# Reading a nanobody interface, substitution by substitution

Our target is the Thoeris anti-defense 2-like domain-containing protein from Oceanidesulfovibrio marinus.

Target sequence: METEPTLVNFEYALGALKEGCRMRRRGWNGLGQYVQMQQPTERSKMTAPYCYLHNTQGGLVPWVPSQGDLFADDWELA

Starting nanobody sequence: DVQLQASGGGSVQAGGSLRLSCVASQNIFNYLFLGWYRQVPGSQRERVALITTRQILYAGSVEGRFTISRDNAKNSIYLQMNNLKPEDSAVYYCRALGRGDYWGQGTQVTVSS

Predicted starting complex, target first:
Amino acid sequence: METEPTLVNFEYALGALKEGCRMRRRGWNGLGQYVQMQQPTERSKMTAPYCYLHNTQGGLVPWVPSQGDLFADDWELA
Amino acid sequence: DVQLQASGGGSVQAGGSLRLSCVASQNIFNYLFLGWYRQVPGSQRERVALITTRQILYAGSVEGRFTISRDNAKNSIYLQMNNLKPEDSAVYYCRALGRGDYWGQGTQVTVSS
Repeated sequence: METEPTLVNFEYALGALKEGCRMRRRGWNGLGQYVQMQQPTERSKMTAPYCYLHNTQGGLVPWVPSQGDLFADDWELA
Repeated sequence: DVQLQASGGGSVQAGGSLRLSCVASQNIFNYLFLGWYRQVPGSQRERVALITTRQILYAGSVEGRFTISRDNAKNSIYLQMNNLKPEDSAVYYCRALGRGDYWGQGTQVTVSS
């Protein structure tokens, strides 16, 4: 459908994350990596929304953004 | 600047259907997401449905009843609303987000019991 991926800075990537979209950086070299926001449920230990990383082994871990992630301009849909 | 024009609202009895359309003035394929939101007076706009090139997301209250779709050739997105309920009454807005955040003017949906 698209001939070129839309690359955005973190401001717009965060906007998409807040709506539940999966996002990644073009510069990440792990296939299948993405971040996504999770809203807490009644069963959750966390009481506030947070972002998690789907890592290269298929695990879901809390995402800790680097300074490089925050100031990147290569964010795209995953 | 992108202009979004929403249409297709109207009055319908509960159980009925409506199809909303939103036409963009420019190509829509370069956005992160396109979506439909709704708002009743005195409340914040709430997310109804989003579509990307990879995902479709629905609010739980409309899942199974509403379907979002897109037609890139017509620069349009749609919301098919089935089995409408009075609580679906609202002004519906389309949105496009990418390297800018654009909203349509809205179209009123009124569902009577």

Every structure and outcome here is a computational prediction, and none comes from an assay.

## The CDR3 glycines

We begin with G98A, in the binder's CDR3 loop, numbering residues sequentially along each chain. G98 only grazes the target's V8 and Y12. One would expect this variant to bind about as tightly as the parent, meaning the best design so far, and so we keep the parent. The alanine still brushes Y12. Elsewhere, binder Q55 and L97 settle against target C21 and G15, respectively, while binder L32 leaves target M23. There seems to be room for a methyl group, but little for it to do.

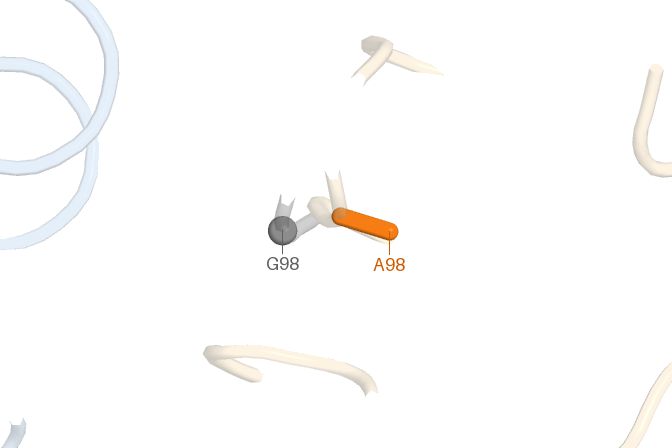
G98A, with the old side chain in gray and the new one in orange; target residues, blue in other close-ups, are too distant to be drawn. Each close-up shows one of several predicted models, with close polar atoms joined by dashes; the text counts only contacts that most of the models share.

Next, just along the loop, comes G100L. This glycine makes only glancing contact with the target's Y12. Introduce the leucine and what you get is a decline in predicted binding. L100 hardly engages Y12 either. Binder L32 picks up target A16 and L77, but R47, in the binder's framework, loses its packing and salt bridge with target E19. Perhaps the added bulk shifts the binder without finding a useful surface of its own.

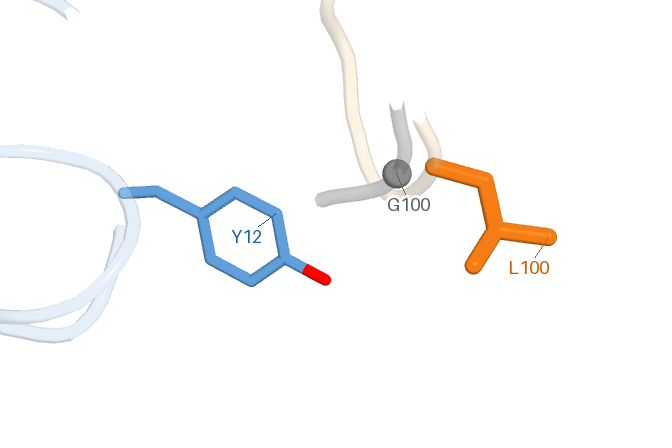
G100L, shown with target Y12.

## Around target E19 and its hydrophobic neighbors

Now we move to CDR2 for L50E. The binder's L50 rests against E19, a helical residue of the target. Compared with the parent, this substitution is predicted to reduce affinity sharply. No reliable bound arrangement emerges, so we have to reason from the parent. There, E19 forms salt bridges with binder R47 and R95 and a hydrogen bond with binder Y37. Another carboxylate so close by would probably repel E19, as well as taking away leucine's nonpolar surface.

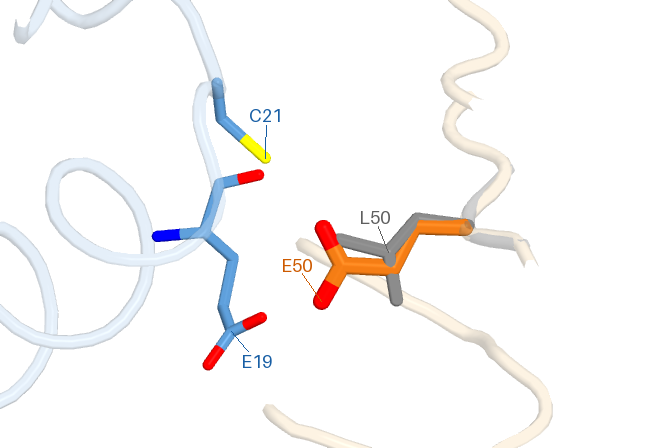
L50E laid onto the parent's pose, with target E19 and C21.

In CDR1, L32Y replaces a leucine that nestles against the target's V8, Y12 and M23. Once the tyrosine is introduced, the modelled interaction weakens greatly, and the binder can no longer be placed with confidence. Leucine is moderate in size and its side chain is entirely nonpolar. Tyrosine brings a rigid ring tipped with a hydroxyl, which may be too long, too polar or both for this hydrophobic patch.

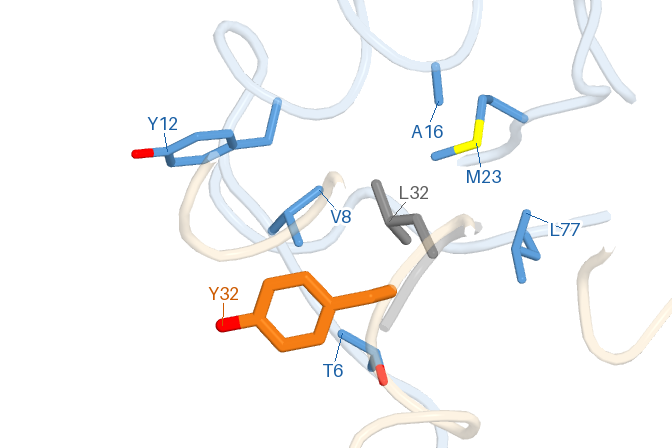
L32Y laid onto the parent's pose, with target T6, V8, Y12, A16, M23 and L77.

Next door is F33W. The binder's F33 lies against the target's helical A16 and E19. Relative to the parent, tryptophan greatly weakens the predicted association, and the structure is too uncertain for us to read new contacts. Both side chains are aromatic, so the likely issue is shape: a surface that accommodates a phenyl ring may have no room for the larger indole.

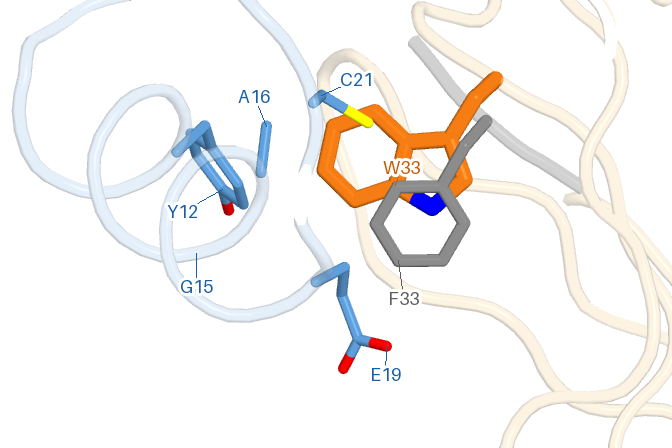
F33W, shown with target Y12, G15, A16, E19 and C21.

R95D takes us to the CDR3 arginine that forms a salt bridge with target E19. One would expect this variant to bind far more weakly than the parent. It gives no trustworthy complex, but the chemistry suggests a reason. A long, positive side chain has become a short, negative one, which cannot make that salt bridge and may repel its former partner.

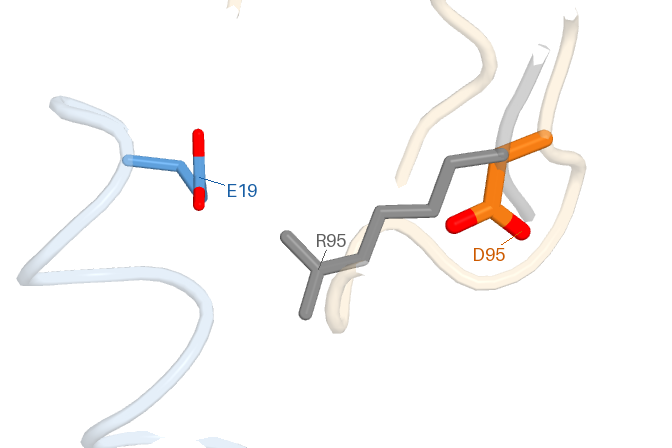
R95D, shown with target E19.

## CDR2 and the ends of the target chain

With the starting design still our parent, we try T52Y. The binder's T52 leans on L77, in a strand at the target's C-terminal end. Put tyrosine here and you get a decline in computed binding. The ring meets target C21 instead. Binder L32 trades target Y12 for L77, and binder R47 and L57 lose their packing against target E19 and G20, respectively. It looks as though accommodating the ring disturbs the fit elsewhere.

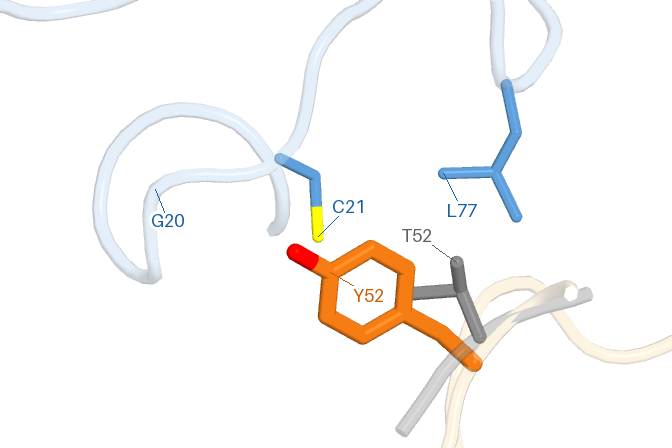
T52Y, shown with target G20, C21 and L77.

T53S trims a methyl group from the neighboring binder threonine, which touches E2 near the target's N-terminus. The sequence containing T53S is predicted to bind with essentially unchanged tightness, and the parent stays. The serine only skims target L77, and binder R47 no longer packs against target E19. Apparently neither the methyl group nor the contact with E2 contributes much.

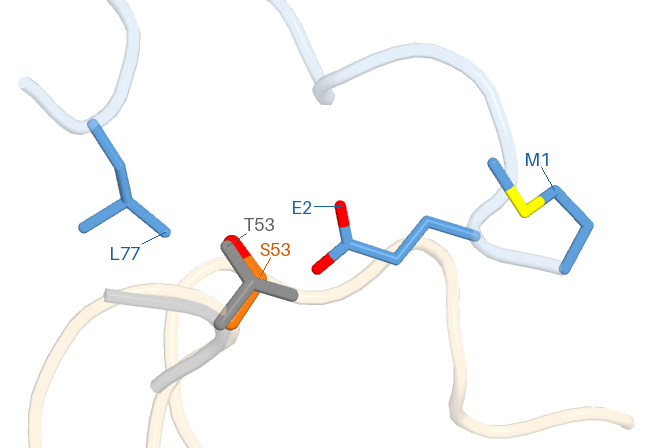
T53S, shown with target M1, E2 and L77.

Back at the binder threonine facing target L77, T52V exchanges the hydroxyl for a methyl while keeping nearly the same shape. Compared with the parent, it is predicted to reduce affinity. Valine touches both C21 and L77 on the target, binder L32 gains L77, and binder L97 gains target G15. However, L32 leaves target Y12, and binder R47 and L50 both lose their packing against target E19. Since size has hardly changed, we might infer that this position values polarity despite its nonpolar neighbors.

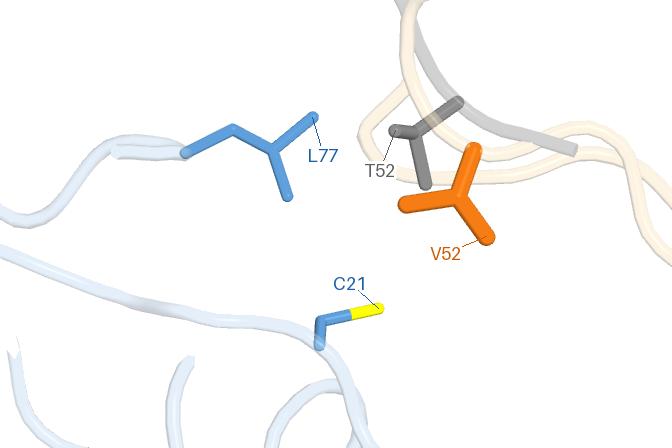
T52V, shown with target C21 and L77.

T52D puts a short, acidic side chain in place of that same threonine against target L77. Once it is introduced, the predicted interaction strengthens, and this variant becomes the parent. The aspartate keeps the L77 contact. Binder L50 now reaches target C21, binder L97 meets target G15, and binder R54 hydrogen-bonds to the backbone of target A78, although binder L32 loses target Y12. D52 makes no salt bridge to the target, so the benefit may be indirect, with a compact polar group helping CDR2 sit more favorably.

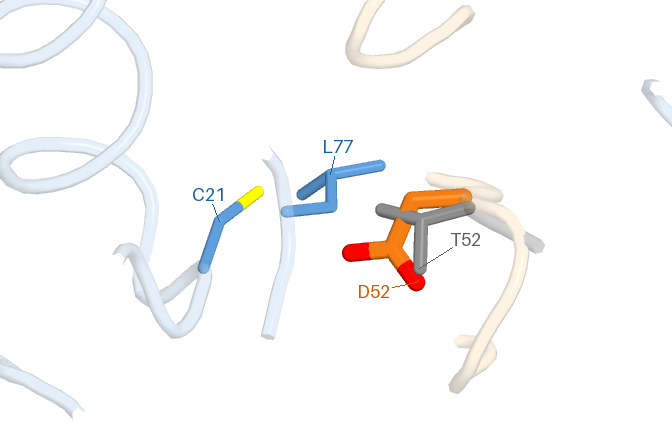
T52D, shown with target C21 and L77.

## The target's N-terminal loop and helical face

Carrying T52D forward, we try G98P, at the CDR3 glycine that lightly touches target V8 and Y12 in the starting design. Relative to the parent, proline severely weakens the modelled association, leaving no dependable placement for the binder. Recall that alanine is tolerated here. That points toward something particular to proline, whose ring restricts the backbone and may prevent the loop from taking the shape it needs.

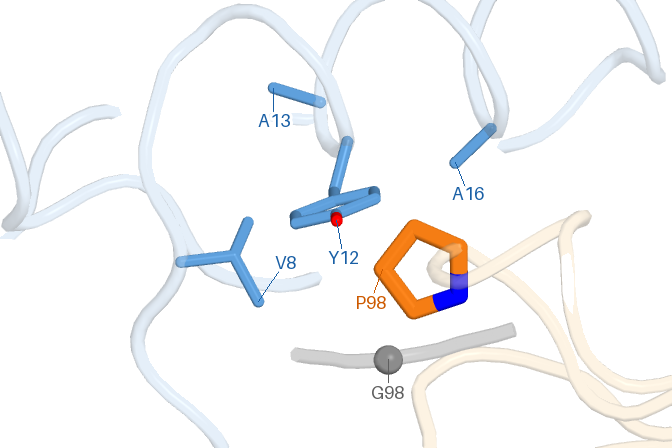
G98P laid onto the parent's pose, with target V8, Y12, A13 and A16.

In CDR1, Y31K replaces a tyrosine that scarcely reaches the target's T6. One would expect this variant to bind much more weakly than the parent. Lysine is just as marginal against T6, and the only contact lost is between binder L50 and target C21. These contacts do not explain so large a drop. One possibility is that the aromatic ring supports the binder's own loop, positioning L32 and F33.

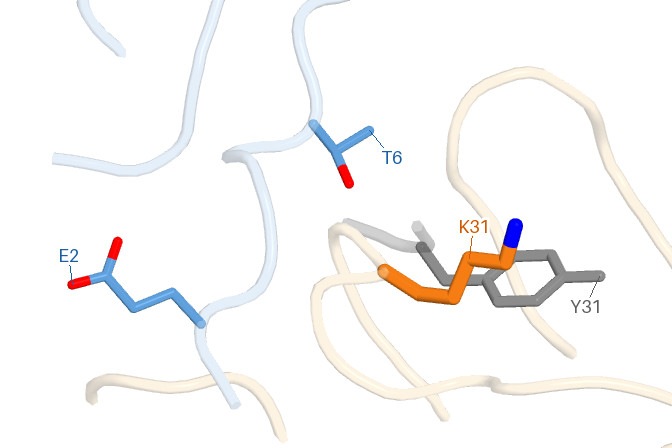
Y31K, shown with target E2 and T6.

Now consider L50D. In this parent, the binder's L50 lies against both E19 and C21 of the target. Introduce aspartate and you get a steep decline in predicted binding, with no convincing bound structure. Glutamate and aspartate differ in length yet fare alike, which suggests that the trouble is negative charge beside E19, the loss of hydrophobic packing, or both.

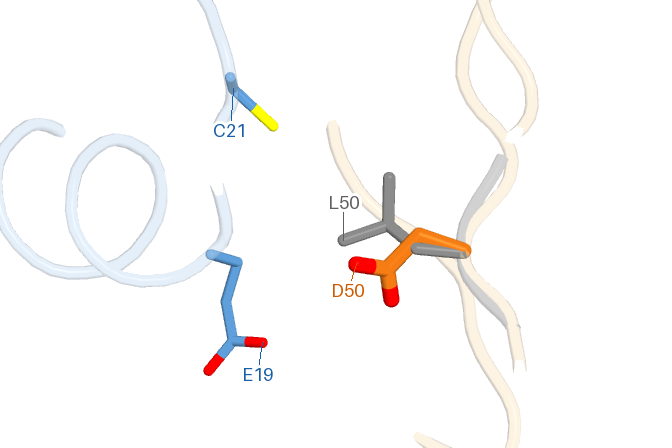
L50D laid onto the parent's pose, with target E19 and C21.

L32D changes the CDR1 leucine that now sits among the target's T6, V8, A16 and M23. The sequence containing it is predicted to bind far more loosely than the parent, and how it would dock is unresolved. Burying a carboxylate in this largely nonpolar patch would probably strip it of water with little in return. Taken with L32Y, this suggests that both size and hydrophobicity matter here.

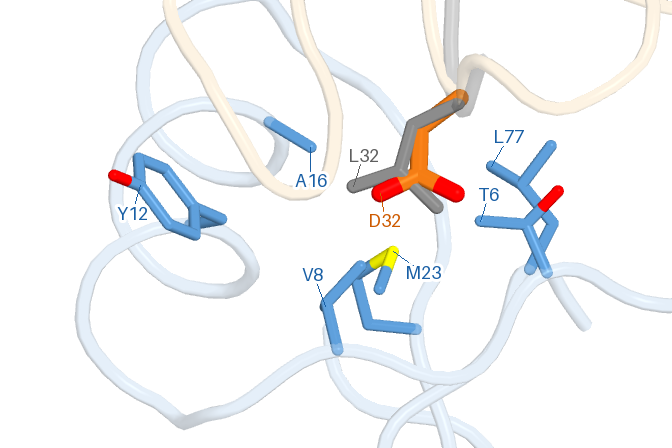
L32D laid onto the parent's pose, with target T6, V8, Y12, A16, M23 and L77.

Y31D returns us to the binder tyrosine at the fringe of target T6. Compared with the parent, it is predicted to reduce affinity, though less drastically than lysine does. Aspartate also only grazes T6, while binder R99 loses its hydrogen bond to the backbone of target L7. Since either charge is unfavorable, the shared cause may be the missing ring.

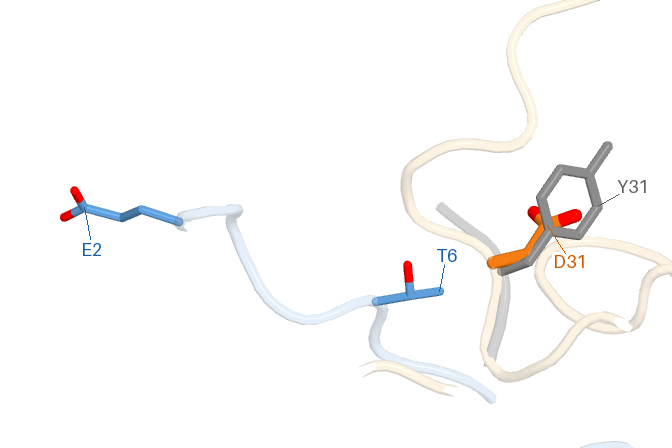
Y31D, shown with target E2 and T6.

## The edges of CDR2 and CDR1

Our next trial is R54Y. The binder's R54 rests on the target's terminal A78 and hydrogen-bonds to its backbone. Once tyrosine is introduced, the computed interaction strengthens, making T52D/R54Y the parent. The hydrogen bond is gone, but Y54 lies across both L77 and A78 of the target, with no contact changes elsewhere. A broad ring plausibly suits these nonpolar side chains better than a flexible, charged arginine does.

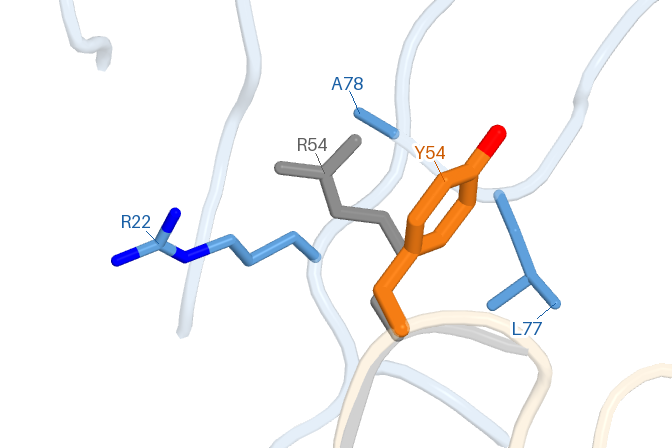
R54Y, shown with target R22, L77 and A78.

Further along CDR2, L57K replaces a leucine that sits against G20, in a target loop. Relative to the parent, it leaves the predicted association about the same, so we do not carry it forward. Lysine makes only faint contact with target E19 and G20, and binder L97 loses target A16. This position is probably exposed enough to tolerate a charge, but the lysine forms no salt bridge with E19.

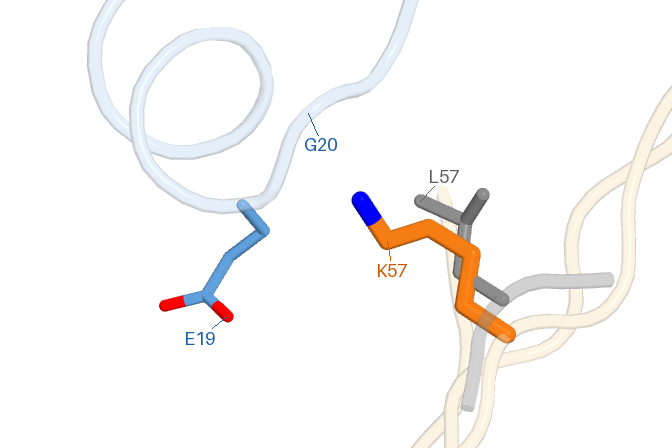
L57K, shown with target E19 and G20.

Y31F removes the hydroxyl from the CDR1 tyrosine that just brushes target T6. One would expect this variant to bind more tightly than the parent, and we keep it. Phenylalanine has the same slight contact with T6, and no other contacts change, so the interface offers no direct explanation. Alongside lysine and aspartate, the result suggests a preference for a nonpolar ring, perhaps for packing within the nanobody itself.

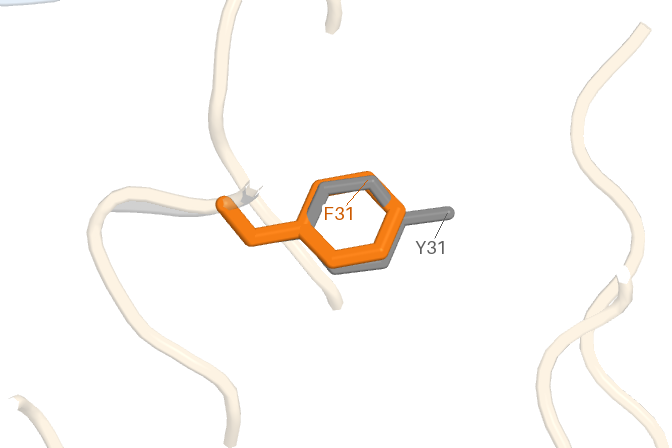
Y31F, with no target residue near enough to be drawn.

## The whole interface

The best design overall is Y31F/T52D/R54Y. It is predicted to bind far better than the starting nanobody, and its modelled interface carries moderate confidence.

Final sequence: DVQLQASGGGSVQAGGSLRLSCVASQNIFNFLFLGWYRQVPGSQRERVALIDTYQILYAGSVEGRFTISRDNAKNSIYLQMNNLKPEDSAVYYCRALGRGDYWGQGTQVTVSS

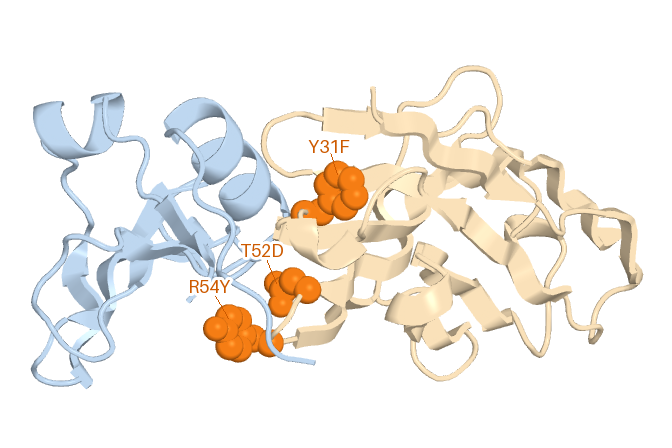
The final complex, with the target in pale blue, the binder in pale orange and the side chains of Y31F/T52D/R54Y as orange spheres.

So what does this target want from a binder? Around its E19, the predictions favor positive charge and hydrogen bonding, supplied by binder R95, R47 and Y37. Beside these, they favor well-fitted hydrophobic side chains: binder F33 against target A16, E19 and C21, binder L50 against E19 and C21, and binder L32 among target T6, V8, M23 and L77. Binder N30, Q55 and R99 add hydrogen bonds and L97 covers the helical face, though these, like R47 and Y37, are never varied in our trials.

Near target L77 and A78, the predictions favor aspartate at binder position 52 and tyrosine at 54. They also favor phenylalanine at binder position 31, despite its minimal contact. Positions 53, 57 and 98 accept serine, lysine and alanine, respectively, without clear gain.

What they steer us away from in the binder is an acidic residue at 32, 50 or 95, either charge at 31, tyrosine at 32, tryptophan at 33, valine or tyrosine at 52, proline at 98 and leucine at 100. The favored approach is to preserve the charged and hydrophobic center and refine the residues around it.